# Changing a minibinder against nuclear receptor 2C2-associated protein

The target is nuclear receptor 2C2-associated protein from Neoptera, possibly a single domain of it. Its binding site consists mostly of loops, with some helix and strand, and mixes aromatic, polar and charged side chains.

Target sequence: MCQVIGDFKCKVSSVLNKDVKQFGKQFMFDNNEETCWNSDQGLPQWIQLDFEKEETVTHLQIQFQGGFVGNECNFELSSGQVVSLREPFYPEDVNTIQTFNLSKPTSCNSLKIVFNKSTDFFGRIVIYKLVVFNK

Starting 90-residue minibinder: SEEEKRIAEEHLREWREKVPEYREAQPEMLKALKEEGVNLRTRSGRRKFLIEQMKKDGLDPENFSWGDLGRLSRYYKMKLFEEWRERRNQ

All structures and binding effects here are computed predictions, and none is an experimental result. Each mutant is made from the current lead, initially the starting design, and compared with it. Residues belong to the binder unless assigned to the target.

## Arginine 41 to glutamate, arginine 71 to valine

Loop residue Arg41 rests against target Gln22. Arg71, in helix 3, forms a salt bridge with target Asp93 and contacts target Phe121. Do these changes give better predicted affinity than the current lead has?

No, predicted affinity is far poorer, and no reliable binding pose emerges. Losing the salt bridge is a plausible cause, though the two changes cannot be separated.

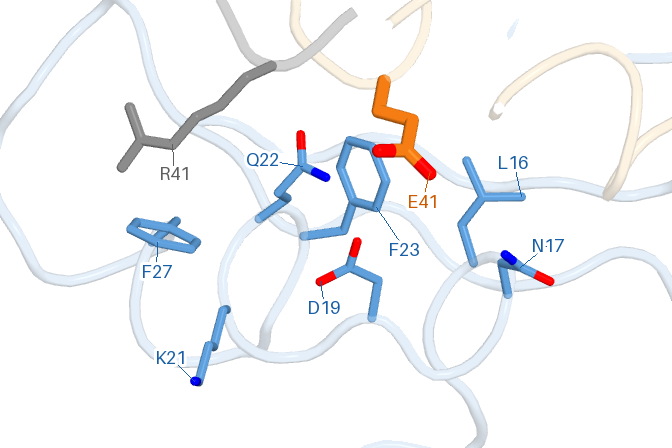
Arginine 41 to glutamate is overlaid on the earlier pose near target Gln22 and Phe23, with the old side chain gray, the new one orange and target residues blue. Each close-up shows one of several predicted models, with close polar atoms joined by dashes; some don't hold up in repeat predictions, and the text doesn't count them.

## Arginine 41 to valine, threonine 42 to alanine, serine 44 to tyrosine

Arg41 touches target Gln22, and its loop neighbor Thr42 touches target Glu34. Ser44, in helix 2, hydrogen-bonds to that glutamate through backbone and side chain. Is this mutant expected to bind less well than the current lead?

Yes, much weaker binding is predicted. The binder cannot be placed with confidence, perhaps because tyrosine is too bulky to reproduce serine's close hydrogen bonds.

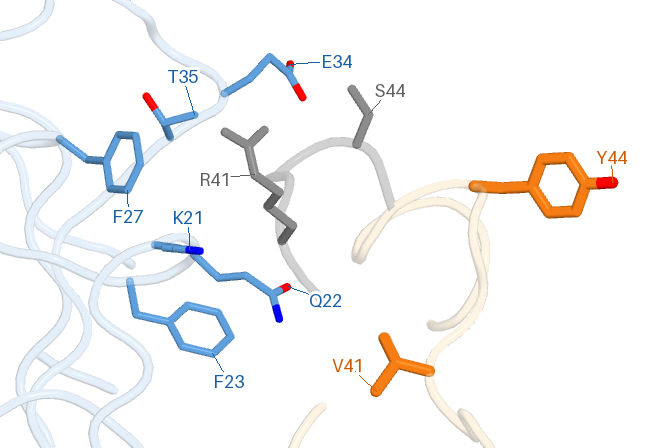
Arginine 41 to valine and serine 44 to tyrosine are overlaid on the earlier pose near target Gln22 and Glu34.

## Leucine 30 to tyrosine, leucine 40 to phenylalanine, glycine 67 to isoleucine

Leu30, in helix 1, lies against target Leu16 and Asn17. Loop residue Leu40 grazes target Phe23, while Gly67, in helix 3, skims target Gly66, Gly67 and Asp93. Going by predicted binding, is this mutant worth synthesizing?

No, it is predicted to bind far worse, with no dependable pose. All three residues grow, so crowding is a reasonable guess.

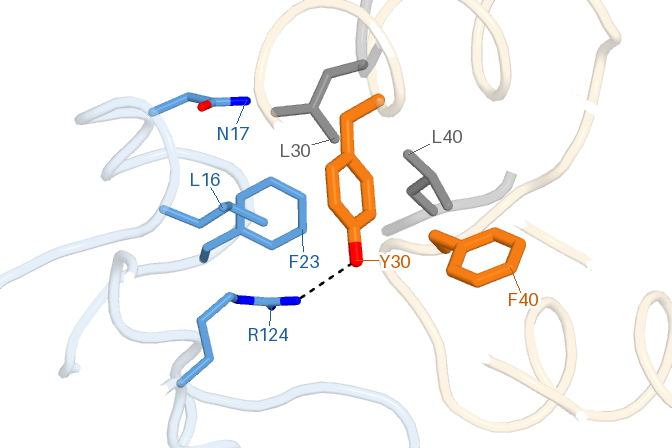
Leucine 30 to tyrosine and leucine 40 to phenylalanine appear with target Leu16, Asn17 and Phe23.

## Leucine 12 to lysine

Leu12, in helix 1, only brushes target Phe121. What's the verdict on lysine here?

Unfavorable, with much weaker predicted binding and no trustworthy pose. So faint a contact does not explain the loss; leucine may instead support the binder's fold, which a charge could upset.

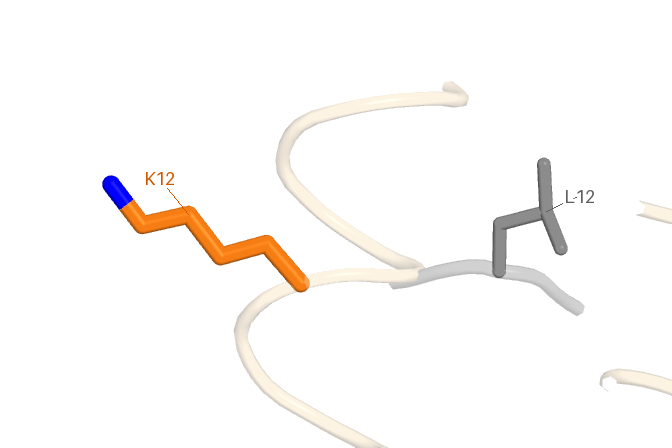
Leucine 12 to lysine is overlaid on the earlier pose, with no target residue close enough to draw.

## Arginine 41 to leucine, tryptophan 66 to aspartate

Arg41 meets target Gln22, and Trp66, in helix 3, leans on target Val94 and Asn95. Does this pair of changes give better modelled affinity?

Yes, predicted affinity is far better, and this mutant becomes the current lead. Leu41 touches target Gln22 and Phe23. Asp66 keeps tryptophan's partners and adds hydrogen bonds to the backbone and side chain of target Asn95, which probably suits a small acceptor, although either change could contribute.

Elsewhere, hydrogen bonds form from Ala25 to target Asn17 and from Arg71 to target Thr119. Val19, Arg23 and Gln26 lose contacts with target Phe121, Gln41 and Leu16, respectively.

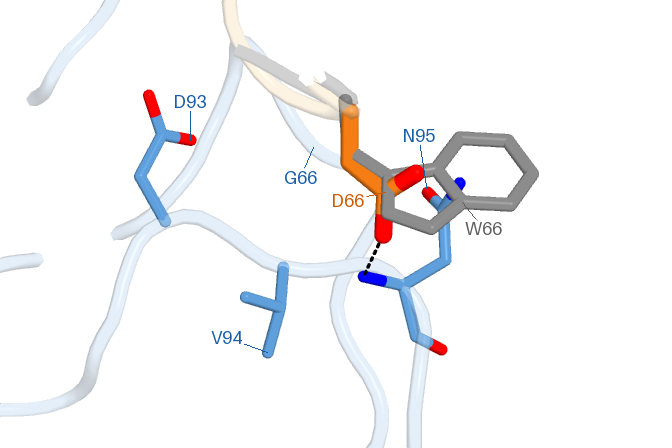
Tryptophan 66 to aspartate is shown beside target Val94 and Asn95.

## Arginine 16 to glycine, glutamate 24 to tyrosine, arginine 43 to methionine, serine 44 to aspartate

In helix 1, Arg16 touches target Phe121 and Glu24 touches target Asn17. In helix 2, Ser44 and the backbone of Arg43 hydrogen-bond to target Glu34, and Arg43 also contacts target Tyr128. Is binding expected to be poorer than the current lead's?

Yes, far poorer binding is predicted, and the pose is uncertain. Asp44 may repel target Glu34, and glycine may loosen helix 1, but neither is tested alone.

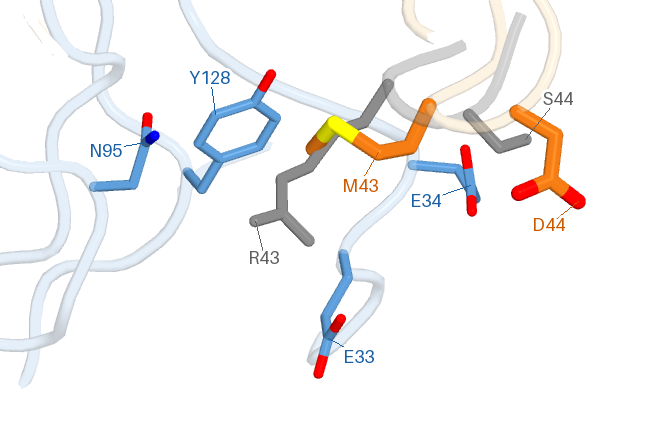
Arginine 43 to methionine and serine 44 to aspartate appear with target Glu33, Glu34 and Tyr128.

## Glutamate 24 to proline

Glu24 sits in helix 1 against target Asn17. Is the proline mutant worth making if the goal is tighter predicted binding?

No, it is expected to bind worse. Pro24 makes no lasting target contact, and Ala25 loses its backbone hydrogen bond to target Asn17. The likely problem is helix distortion, since proline lacks the amide hydrogen that helices use.

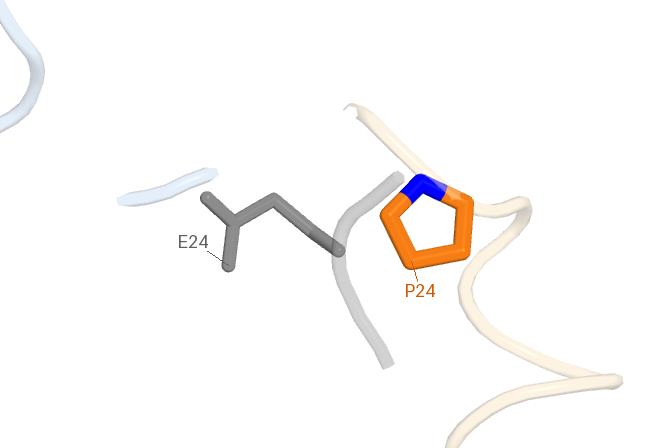
Glutamate 24 to proline is shown with the old binder laid onto the new pose and no target residue in range.

## Arginine 23 to serine, glutamate 24 to threonine, leucine 41 to arginine

Arg23, in helix 1, has no consistent target partner. Glu24 touches target Asn17, and Leu41 touches target Gln22 and Phe23. What's the verdict on these changes?

Favorable: predicted binding improves, and all three carry forward. Ser23 contacts target Phe122 and hydrogen-bonds through its backbone to target Gln41. Thr24 holds no stable contact, and Arg41 only grazes the target.

Ala25 loses its bond to target Asn17, but Leu30 now meets that residue, and Gln26 engages target Leu16 and Asp40. Helix 1 may therefore sit better. The result also suggests that Leu41 is not essential to the earlier gain.

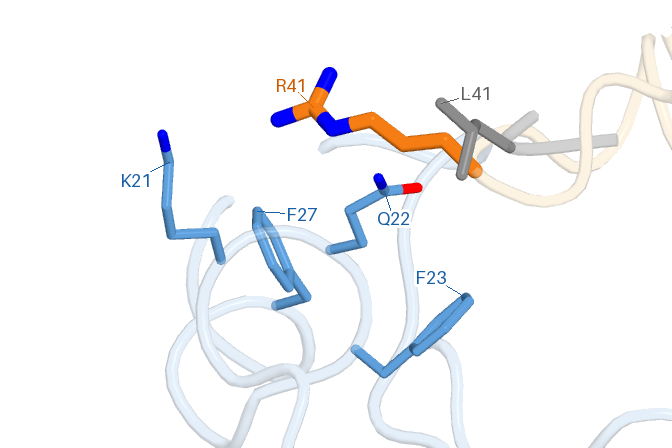
Leucine 41 to arginine is shown near target Lys21, Gln22 and Phe23.

## Valine 19 to lysine

Val19, in helix 1, nestles against target Phe121 and Phe122. Does lysine give better computed affinity?

No, predicted affinity is about equal, so valine stays. Lys19 still touches target Phe122 and hydrogen-bonds to the backbone of target Phe121, perhaps offsetting the lost packing.

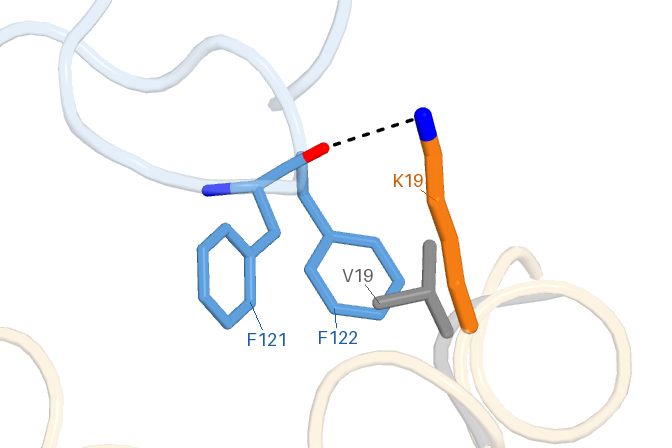
Valine 19 to lysine is shown with target Phe121 and Phe122.

## Arginine 74 to serine

Arg74, in helix 3, contacts target Phe68, forms a salt bridge with target Asp120 and lies near target Arg124. Is the serine mutant expected to bind less well?

No, better binding is predicted, and Ser74 joins the current lead. It hydrogen-bonds to target Arg124. Replacing repulsion between two positive charges with this bond apparently outweighs the lost salt bridge.

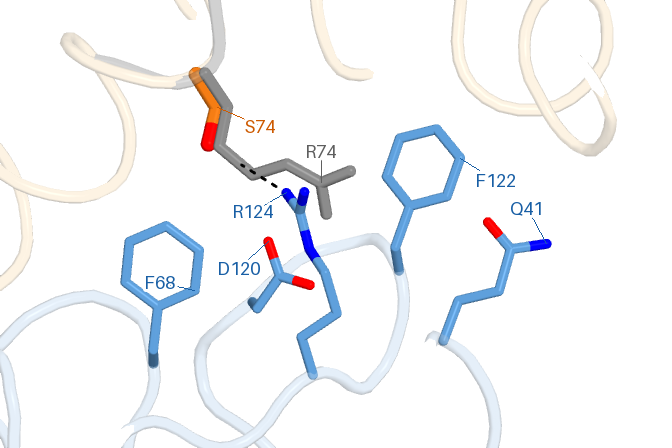
Arginine 74 to serine appears with target Phe68, Asp120 and Arg124.

## Tryptophan 15 to leucine, serine 23 to arginine, proline 27 to glutamine, leucine 40 to isoleucine

Along helix 1, Trp15 contacts target Phe121 and Phe122, the Ser23 backbone bonds to target Gln41, and Pro27 brushes target Asn17. Leu40 skims target Gln22 and Phe23. Is this mutant worth synthesizing?

Yes, likely so: predicted binding is tighter, and it becomes the current lead. Leu15 and Arg23 preserve their predecessors' contacts, Gln27 hydrogen-bonds to target Asn17, and Ile40 settles against target Phe23. Tyr22 also reaches target Phe122, and Arg43 gains a salt bridge with target Glu33. Removing proline may steady the helix, but no single change can take the credit.

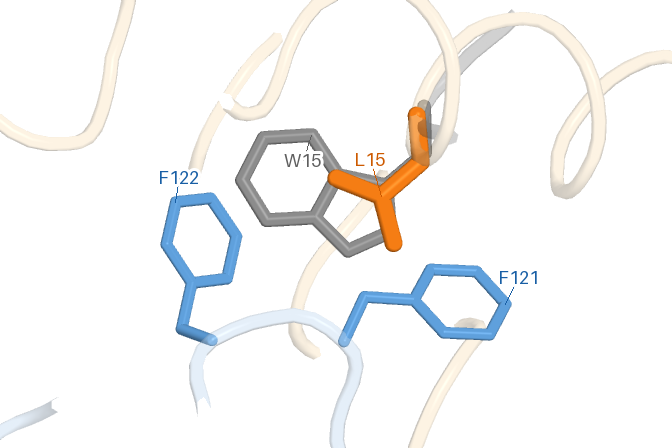
Tryptophan 15 to leucine is shown beside target Phe121 and Phe122.

## Arginine 16 to glutamate, aspartate 66 to asparagine, glycine 67 to asparagine

Arg16 touches target Phe121, Asp66 bonds to the backbone and side chain of target Asn95, and Gly67 lies lightly against target Asp93 and nearby glycines. What's the verdict here?

Unfavorable, with weaker predicted binding. Glu16 retains its contact, but Asn66 loses the backbone bond. Asn67 hydrogen-bonds to target Asp93, possibly displacing Arg71, whose salt bridge disappears. Gln27 also loses its bond to target Asn17.

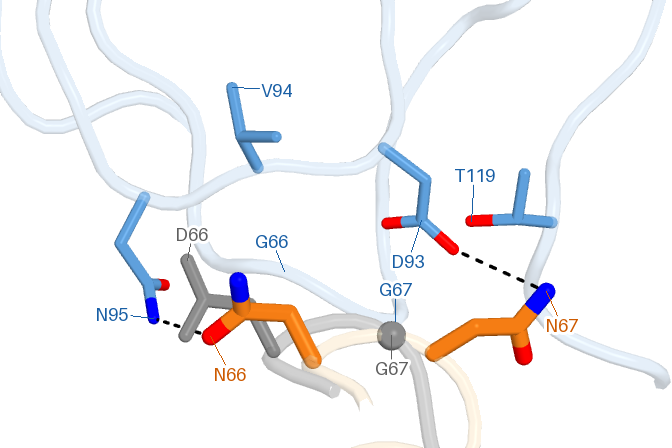
Aspartate 66 to asparagine and glycine 67 to asparagine appear with target Asp93, Val94 and Asn95.

## Arginine 16 to tyrosine, arginine 41 to lysine

Arg16 rests on target Phe121, and Arg41 on target Gln22. Do these replacements improve predicted affinity?

No, modelled affinity is about equal, and the current lead stands. Both contacts persist, and Lys41 adds a hydrogen bond to the backbone of target Lys21. That bond may merely replace one with water.

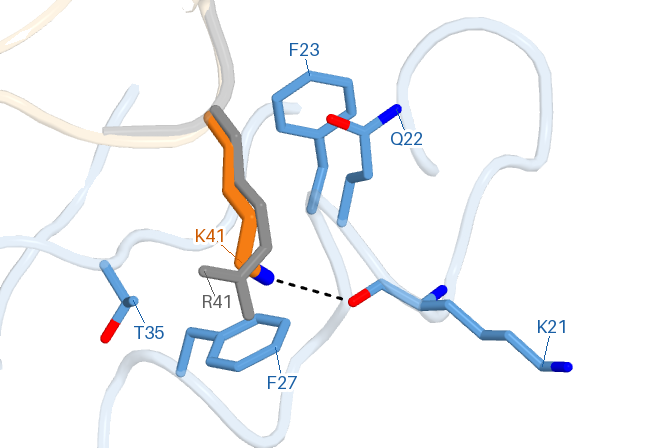
Arginine 41 to lysine is shown near target Lys21 and Gln22.

## Leucine 30 to methionine, aspartate 66 to leucine, serine 74 to glutamate

Leu30 contacts target Leu16 and Asn17, Asp66 bonds to target Asn95, and Ser74 bonds to target Arg124. Would this mutant be expected to bind less well?

Yes, weaker binding is predicted. Met30 trades target Asn17 for target Phe23, and Glu74 touches target Phe68 and forms a salt bridge with target Arg124. Leu66 stays in contact, but its side chain cannot hydrogen-bond, which may explain the decline. Leu15 also loses target Phe122, and Arg43 loses target Glu33.

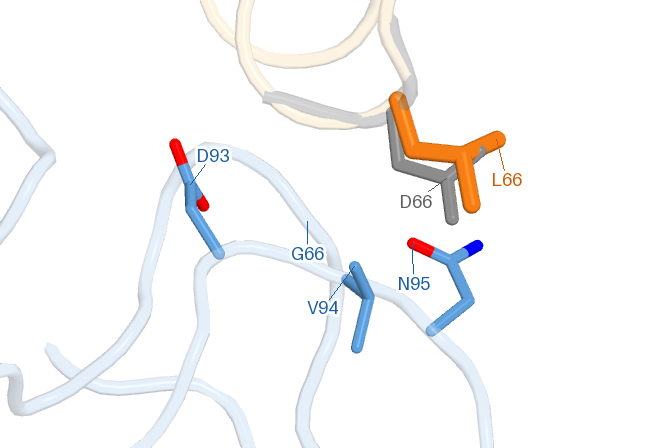
Aspartate 66 to leucine is shown beside target Val94 and Asn95.

## Arginine 23 to tyrosine, arginine 43 to lysine

The backbones of Arg23 and Arg43 bond to target Gln41 and Glu34, respectively. Arg43 also meets target Glu33 and Tyr128. Judged by predicted binding, is this mutant worth making?

Probably not; predicted binding looks unchanged, and neither change is kept. Tyr23 adds packing against target Gln41 and a bond to target Gly42's backbone. Lys43 lacks the salt bridge to target Glu33, and Leu15 loses target Phe122. The original backbone bonds survive and may matter more than either side chain.

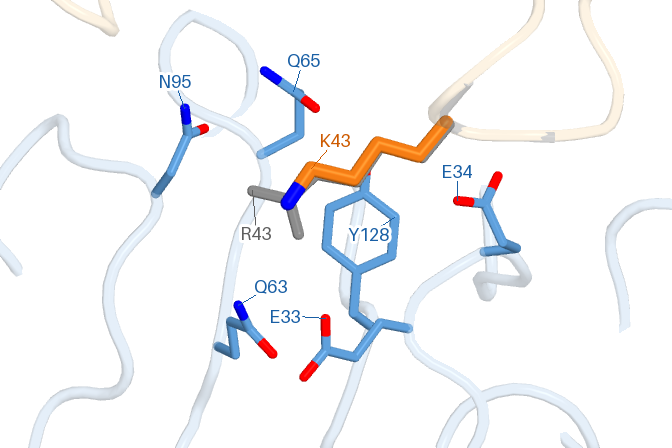
Arginine 43 to lysine appears with target Glu33, Glu34 and Tyr128.

## Arginine 16 to phenylalanine, isoleucine 40 to arginine, serine 73 to tyrosine

Arg16 contacts target Phe121, Ile40 contacts target Phe23, and Ser73, in helix 3, grazes target Phe68. What's the verdict on this trio?

Neutral. Predicted binding is about the same, so the current lead remains. Phe16 and Tyr73 lie against target Phe121 and Phe68, respectively, while Arg40 makes only glancing contact. Gln26 loses target Leu16, and Lys77 approaches the like-charged target Arg124. Gains and losses may cancel.

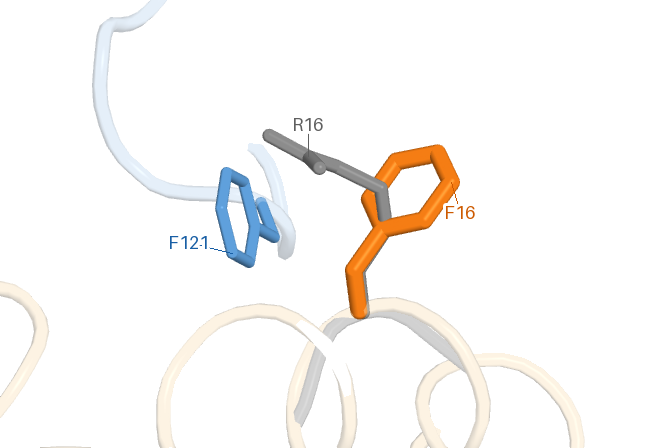
Arginine 16 to phenylalanine is shown with target Phe121.

## Leucine 15 to tyrosine, valine 19 to methionine, glutamine 26 to asparagine, leucine 30 to tyrosine

Leu15 and Val19 cover target Phe121 and Phe122. Gln26 touches target Leu16 and bonds to target Asp40, while Leu30 meets target Leu16 and Asn17. Do these helix 1 changes give better modelled affinity?

No, predicted affinity is poorer. Tyr15 adds a hydrogen bond to target Arg124, but Met19 loses target Phe121 and Tyr30 loses target Asn17. Asn26 gives up both of glutamine's contacts and bonds to target Asn17 in place of Gln27. Together, the altered side-chain sizes probably shift the helix's fit.

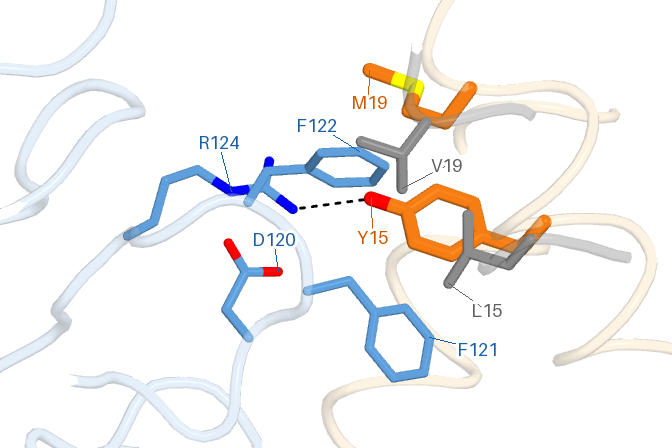
Leucine 15 to tyrosine and valine 19 to methionine appear with target Phe121, Phe122 and Arg124.

## The resulting design and the target's preferences

The best design is the mutant that introduces Leu15, Gln27 and Ile40 while inheriting Thr24, Asp66 and Ser74. It is predicted to bind far better than the starting design, with a confidently modelled interface.

Final sequence: SEEEKRIAEEHLRELREKVPEYRTAQQEMLKALKEEGVNIRTRSGRRKFLIEQMKKDGLDPENFSDGDLGRLSSYYKMKLFEEWRERRNQ

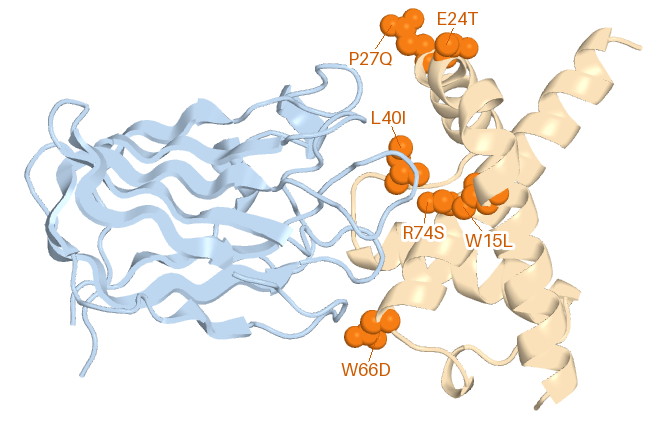
The whole final complex shows the target in pale blue and the binder in pale orange, with side chains that differ from the start as orange spheres.

On helix 1, the predictions favor moderately sized nonpolar side chains: Leu15 and Val19 against target Phe121 and Phe122, and Leu30 against target Leu16. Gln26 and Gln27 supply hydrogen bonds to target Asp40 and Asn17. Further along, nonpolar Ile40 meets target Phe23, while small, polar Ser44 and the backbone at position 43 hold target Glu34.

On helix 3, they favor an acceptor, Asp66, at target Asn95, positive Arg71 at target Asp93, and small, neutral Ser74 at target Arg124. Position 16 appears to tolerate aromatic rings, and positions 19, 41 and 43 accept lysine.

Single changes argue against lysine at position 12, proline at 24 and arginine at 74. Less certainly, because the changes come in groups, the predictions also discourage bulk at 30, 44 and 67, negative charge at 44, and removing Asp66 or Arg71.